# Designing a minibinder for a LysR family transcriptional regulator

The target is a LysR family transcriptional regulator from Actinomycetes.

Target sequence: MTPELRHLRYFVAVAEHLSFTVAARELHIAQQSLSQQIAALEHALGARLFDRDTRGTRLTEVGRVFLPEARAVLTHADAALETARRAVRGEVGRLRVAFLVSTANYTMPPLVRAFRERYPDVELLAEAVAIADLVAGLREDRYDAAFTRPPL

Starting binder: RRRRPTRFWFIAPEDSPRSKLFANPLAELLRLFLEILSEDEEEVEEILERAAKARVVDGLRIFEVEIDR

All structures here are computed, and the binding effects estimated from them have not been tested by experiment.

## Mutant 1

Q: What do L26Y and F33Q do in the binder's first helix?

A: Binding is predicted to stay about level, so the starting design remains the parent. Position 26 leaves target Leu95 and only grazes Asp144. Phe33 lay against target Thr107, Leu111 and Phe147, of which the polar Gln33 keeps just Phe147. These lost contacts do not explain the unchanged outcome.

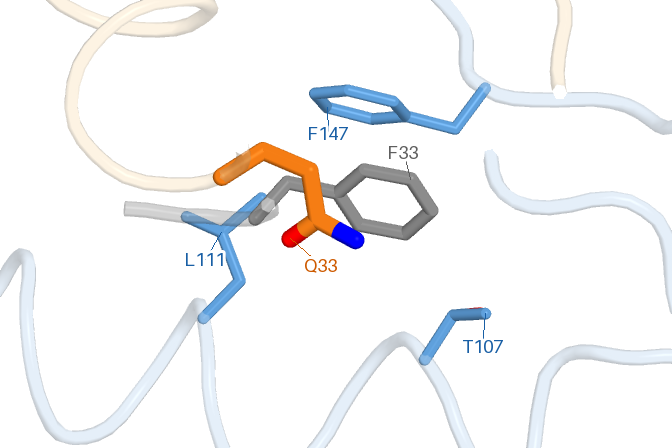
F33Q beside target Thr107, Leu111 and Phe147, with the old side chain gray, the new one orange and target residues blue. These views use one predicted model apiece and draw its polar contacts as dashes; the discussion ignores those that don't recur across predictions.

## Mutant 2

Q: What if R7F and F8R exchange neighbors in the first strand?

A: The swap is predicted to diminish binding and is dropped. In the parent, Arg7 rests against target Pro150 and Phe8 against Thr103. The mutant cannot be placed reliably, so its contacts are unknown and neither edit can be singled out.

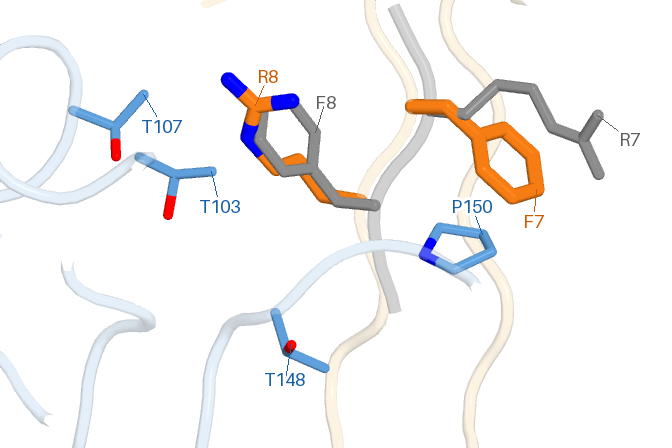
R7F and F8R with target Thr103, Thr107, Thr148 and Pro150.

## Mutant 3

Q: How does N24Y fare in the first helix?

A: Little change in binding is predicted, and the parent stays. Asn24 only brushed target Arg89, whereas Tyr24 reaches Gly90, Leu95, Phe115 and Tyr119. Touching more of the target need not bring a gain.

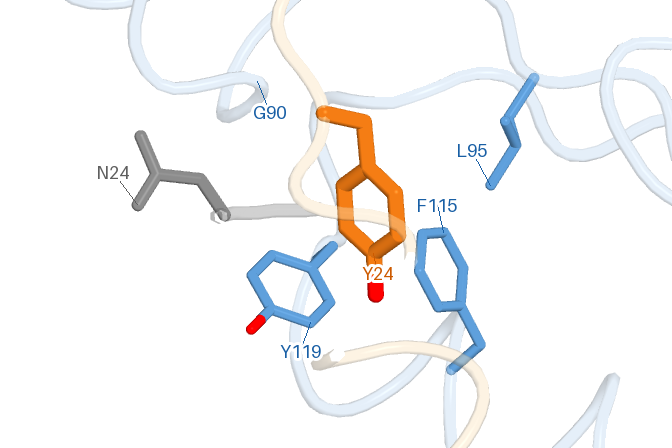
N24Y near target Gly90, Leu95, Phe115 and Tyr119, with the old binder laid onto the new pose.

## Mutant 4

Q: What follows from F10D in the first strand plus L26E in the first helix?

A: The pair is predicted to diminish binding sharply and is discarded. Phe10 sat against target Ala145 and Phe147, and Leu26 against Leu95. No dependable pose emerges for the mutant. Burying negative charge on these nonpolar surfaces is probably costly, though each edit's share is unknown.

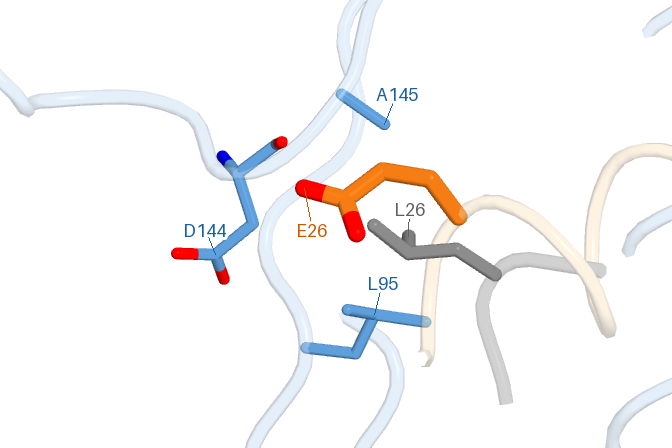
L26E with target Leu95, Asp144 and Ala145.

## Mutant 5

Q: Does I36L matter, late in the first helix?

A: It is predicted to leave binding much as it was, and is not kept. Isoleucine and leucine both meet target Pro110 and Leu111, suggesting that this patch accepts either branching pattern.

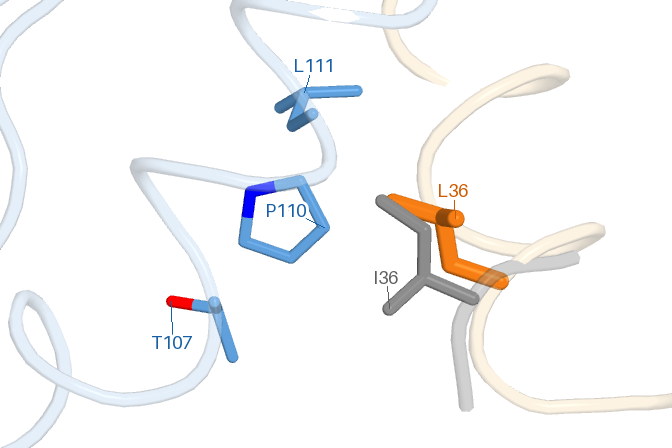
I36L beside target Thr107, Pro110 and Leu111.

## Mutant 6

Q: What about N24G and L37K, both in the first helix?

A: Predicted binding hardly moves, so the parent stands. Position 24 trades a glancing contact with target Arg89 for one with Tyr119. Leu37 skimmed target Thr107, while Lys37 leans on it and forms a hydrogen bond. That bond may merely replace bonds to water.

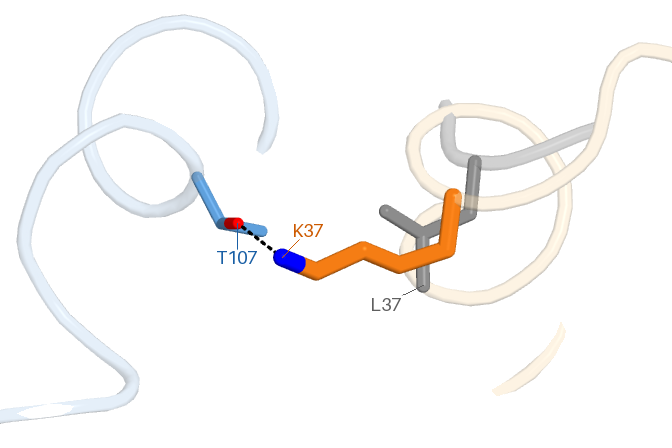
L37K next to target Thr107.

## Mutant 7

Q: And L37Y at the same helix position?

A: No appreciable change in binding is predicted, and Leu37 stays. Tyr37 settles against target Tyr106 in place of the light touch on Thr107, and binder Glu28 gains a hydrogen bond to target Tyr119. Position 37 appears tolerant of quite different side chains.

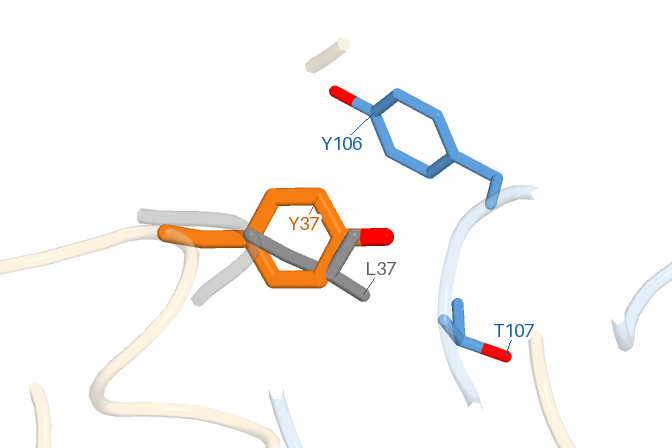
L37Y with target Tyr106 and Thr107.

## Mutant 8

Q: What comes of N24P in the first helix with L60F in the third strand?

A: Together they are predicted to boost binding, and this mutant becomes the parent. Pro24 only skims target Arg89 and Tyr119. Leu60 met target Leu138 and Arg139, while Phe60 here meets just Leu138, and binder Asp58 loses its salt bridge to Arg139.

Elsewhere, binder Phe22 gains contact with target Gly93 and Leu95, and binder Arg18 with target Arg96. Proline may stiffen the backbone and help seat the helix, or the ring may cover Leu138 better, but the two edits are not separated.

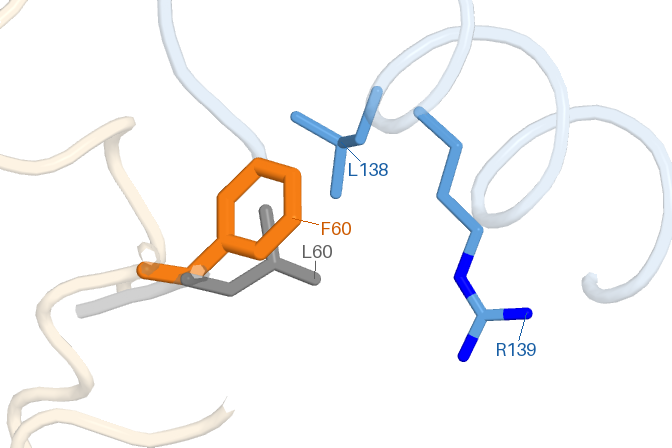
L60F beside target Leu138 and Arg139.

## Mutant 9

Q: How does the first helix respond to L29Y and I36L?

A: They are predicted to diminish binding greatly, and both are rejected. Leu29 sat among target Val97, Leu111, Phe115 and Phe147. Tyr29 also reaches Leu95 and Leu124, while position 36 keeps Leu111 but loses Pro110. Binder Leu21 comes away from target Val88.

Since I36L alone was neutral in the earlier parent, Tyr29 is the likelier cause. Its ring may crowd the pocket and bury a hydroxyl among nonpolar side chains.

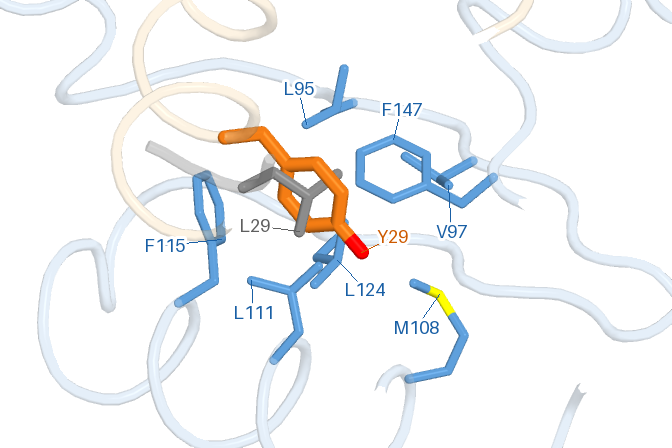
L29Y among target Leu95, Val97, Met108, Leu111, Phe115, Leu124 and Phe147.

## Mutant 10

Q: What does P25A do in the first helix?

A: This edit is predicted to boost binding and is carried forward. Pro25 touched target Gly90, Phe115 and Tyr119, and Ala25 retains the aromatic residues, so added contact is not the explanation. Alanine restores a backbone NH and may let the helix form more comfortably after Pro24.

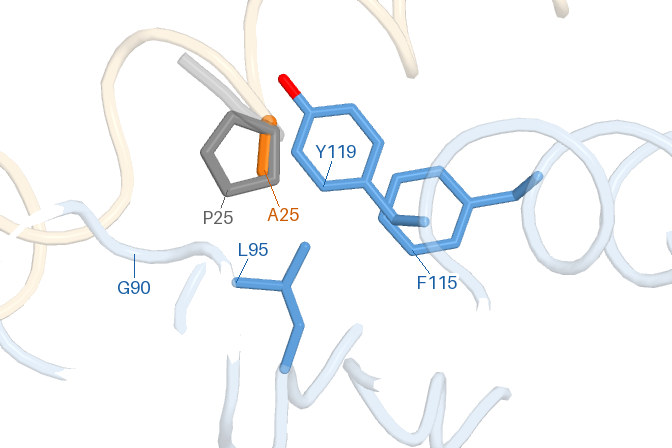
P25A near target Gly90, Leu95, Phe115 and Tyr119.

## Mutant 11

Q: What happens with W9Y and A12T in the first strand?

A: A boost in binding is predicted, making this the new parent. Like Trp9, Tyr9 hydrogen-bonds backbone to backbone with target Thr148 and contacts Thr148 and Pro150, but it exchanges Pro151 for Leu152. Ala12 grazed target Asp144 and Ala145, whereas Thr12 rests firmly on Ala145. Binder Leu37 also gains target Tyr106.

Threonine's preference for strands may help, as may the smaller ring, but the credit belongs to the pair.

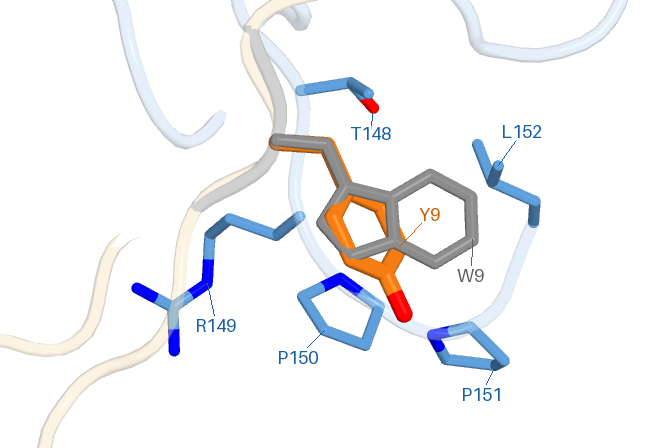
W9Y alongside target Thr148, Arg149, Pro150, Pro151 and Leu152.

## Mutant 12

Q: What is the effect of F10Y and P13Y in that same strand?

A: These edits are predicted to diminish binding, so the parent is retained. Tyr10 keeps Phe10's contacts with target Ala145 and Phe147. Pro13 lightly touched target Tyr143 and Asp144, while Tyr13 lies against Leu138 and Arg139.

Binder Phe8, Tyr9 and Phe33 lose side-chain contact with target Arg149, Thr148 and Thr103, respectively. A buried hydroxyl at position 10 or added bulk at 13 could be shifting the strand.

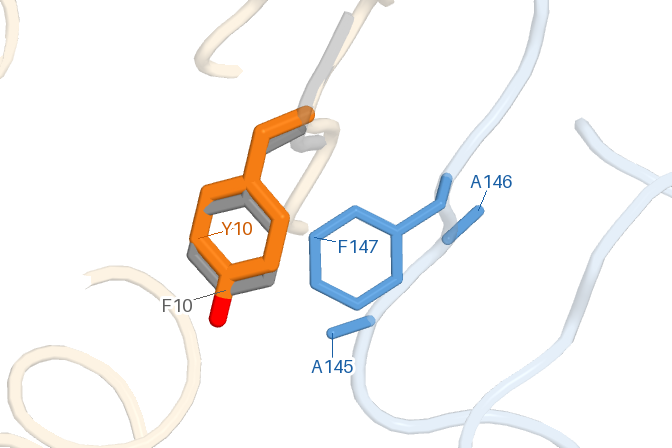
F10Y beside target Ala145, Ala146 and Phe147.

## Mutant 13

Q: Where does Y9M in the first strand leave us?

A: Binding is predicted to be essentially unchanged, and Tyr9 remains. Met9 preserves the backbone hydrogen bond to target Thr148 and the contacts with Thr148, Pro150 and Leu152. An aromatic ring seems unnecessary here.

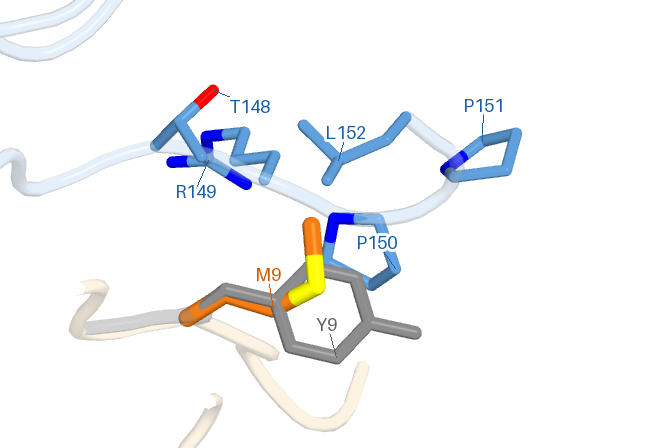
Y9M alongside target Thr148, Arg149, Pro150, Pro151 and Leu152.

## Mutant 14

Q: What do S19A and L21Q do early in the first helix?

A: They are predicted neither to boost nor to diminish binding noticeably, and are not adopted. Position 19 has no lasting contact with the target as either residue. Gln21 gives up leucine's contact with target Val88 but hydrogen-bonds to the backbone of Ala87 and, through its own backbone, to Gly90. The exchange may roughly balance.

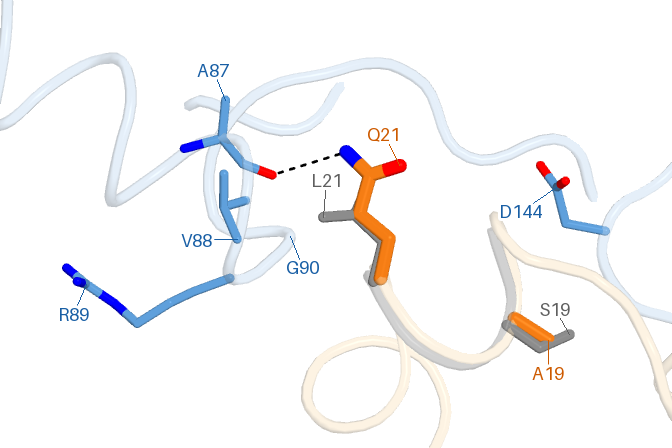
S19A and L21Q with target Ala87, Val88, Arg89, Gly90 and Asp144.

## Mutant 15

Q: How does I11F play out in the first strand?

A: Diminished binding is predicted, so Ile11 stays. The backbone hydrogen bond to target Ala146 survives, but the ring meets Thr148 instead of Leu138 and Leu152. Compact, branched isoleucine probably fits between those leucines better.

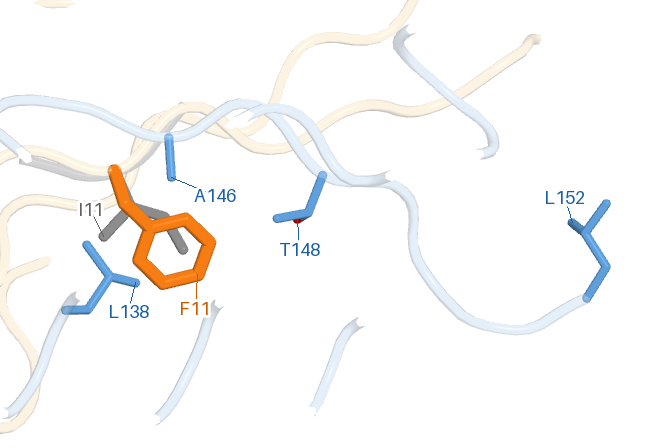
I11F among target Leu138, Ala146, Thr148 and Leu152.

## Mutant 16

Q: What does the helix edit L21Q do by itself?

A: Predicted binding is about the same as the parent's, and the edit is left out. Gln21 again hydrogen-bonds to the backbones of target Ala87 and Gly90, this time keeping the Val88 contact. The new bonds may only repay the cost of shedding water.

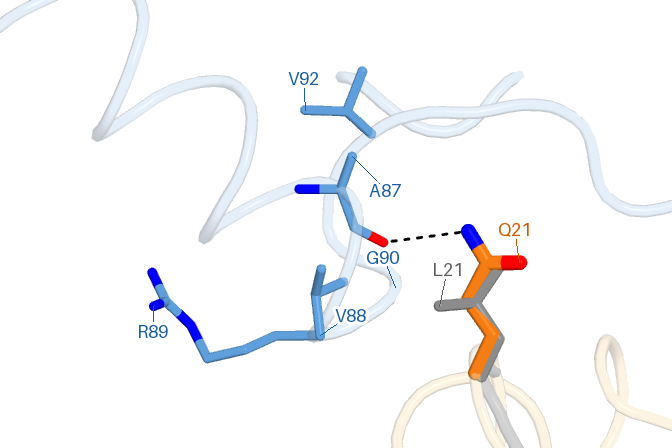
L21Q beside target Ala87, Val88, Arg89, Gly90 and Val92.

## The best design

Mutant 11 is the best overall, carrying W9Y, A12T, N24P, P25A and L60F. These edits together are predicted to boost binding greatly over the start, and the interface is modeled with confidence.

Final binder: RRRRPTRFYFITPEDSPRSKLFAPALAELLRLFLEILSEDEEEVEEILERAAKARVVDGFRIFEVEIDR

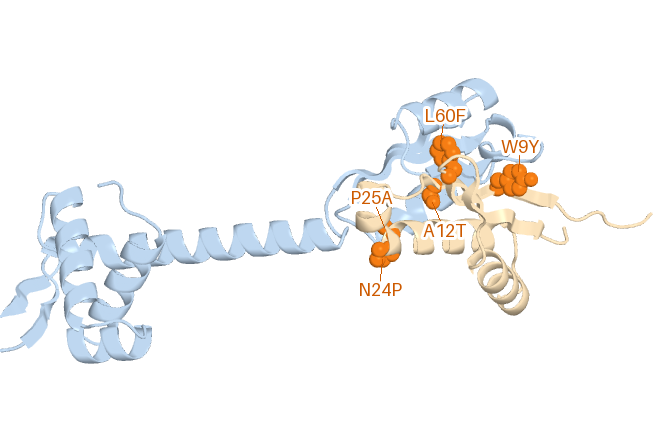
The final complex, with the target pale blue, the binder pale orange and side chains that differ from the start as orange spheres.

## What this target wants

The predictions favor a binder strand paired with the target's, with backbone hydrogen bonds from binder positions 9 and 11 to target Thr148 and Ala146. Position 9 takes tyrosine or methionine, Phe10 covers target Ala145 and Phe147, and Ile11 fits against target Leu138 and Leu152. Thr12 is favored in combination with Tyr9.

They also favor a largely nonpolar helix face. Binder Leu26, Leu29, Leu32, Phe33 and Ile36 cover the target surface around Leu95, Leu111, Phe115 and Phe147, with small Ala25 against Phe115 and Tyr119. Pro24 and Phe60 are favored as a pair. Salt bridges from binder Arg18 and Glu28 to target Asp144 and Arg118 flank this face, though neither is edited. Binder positions 21, 36 and 37 tolerate the alternatives tried.

The predictions argue against phenylalanine at binder position 11 and probably tyrosine at 29. They also disfavor, as pairs, acids at 10 and 26, tyrosines at 10 and 13, and the swap of 7 and 8. Fit appears to matter more than extra bulk or added hydrogen bonds.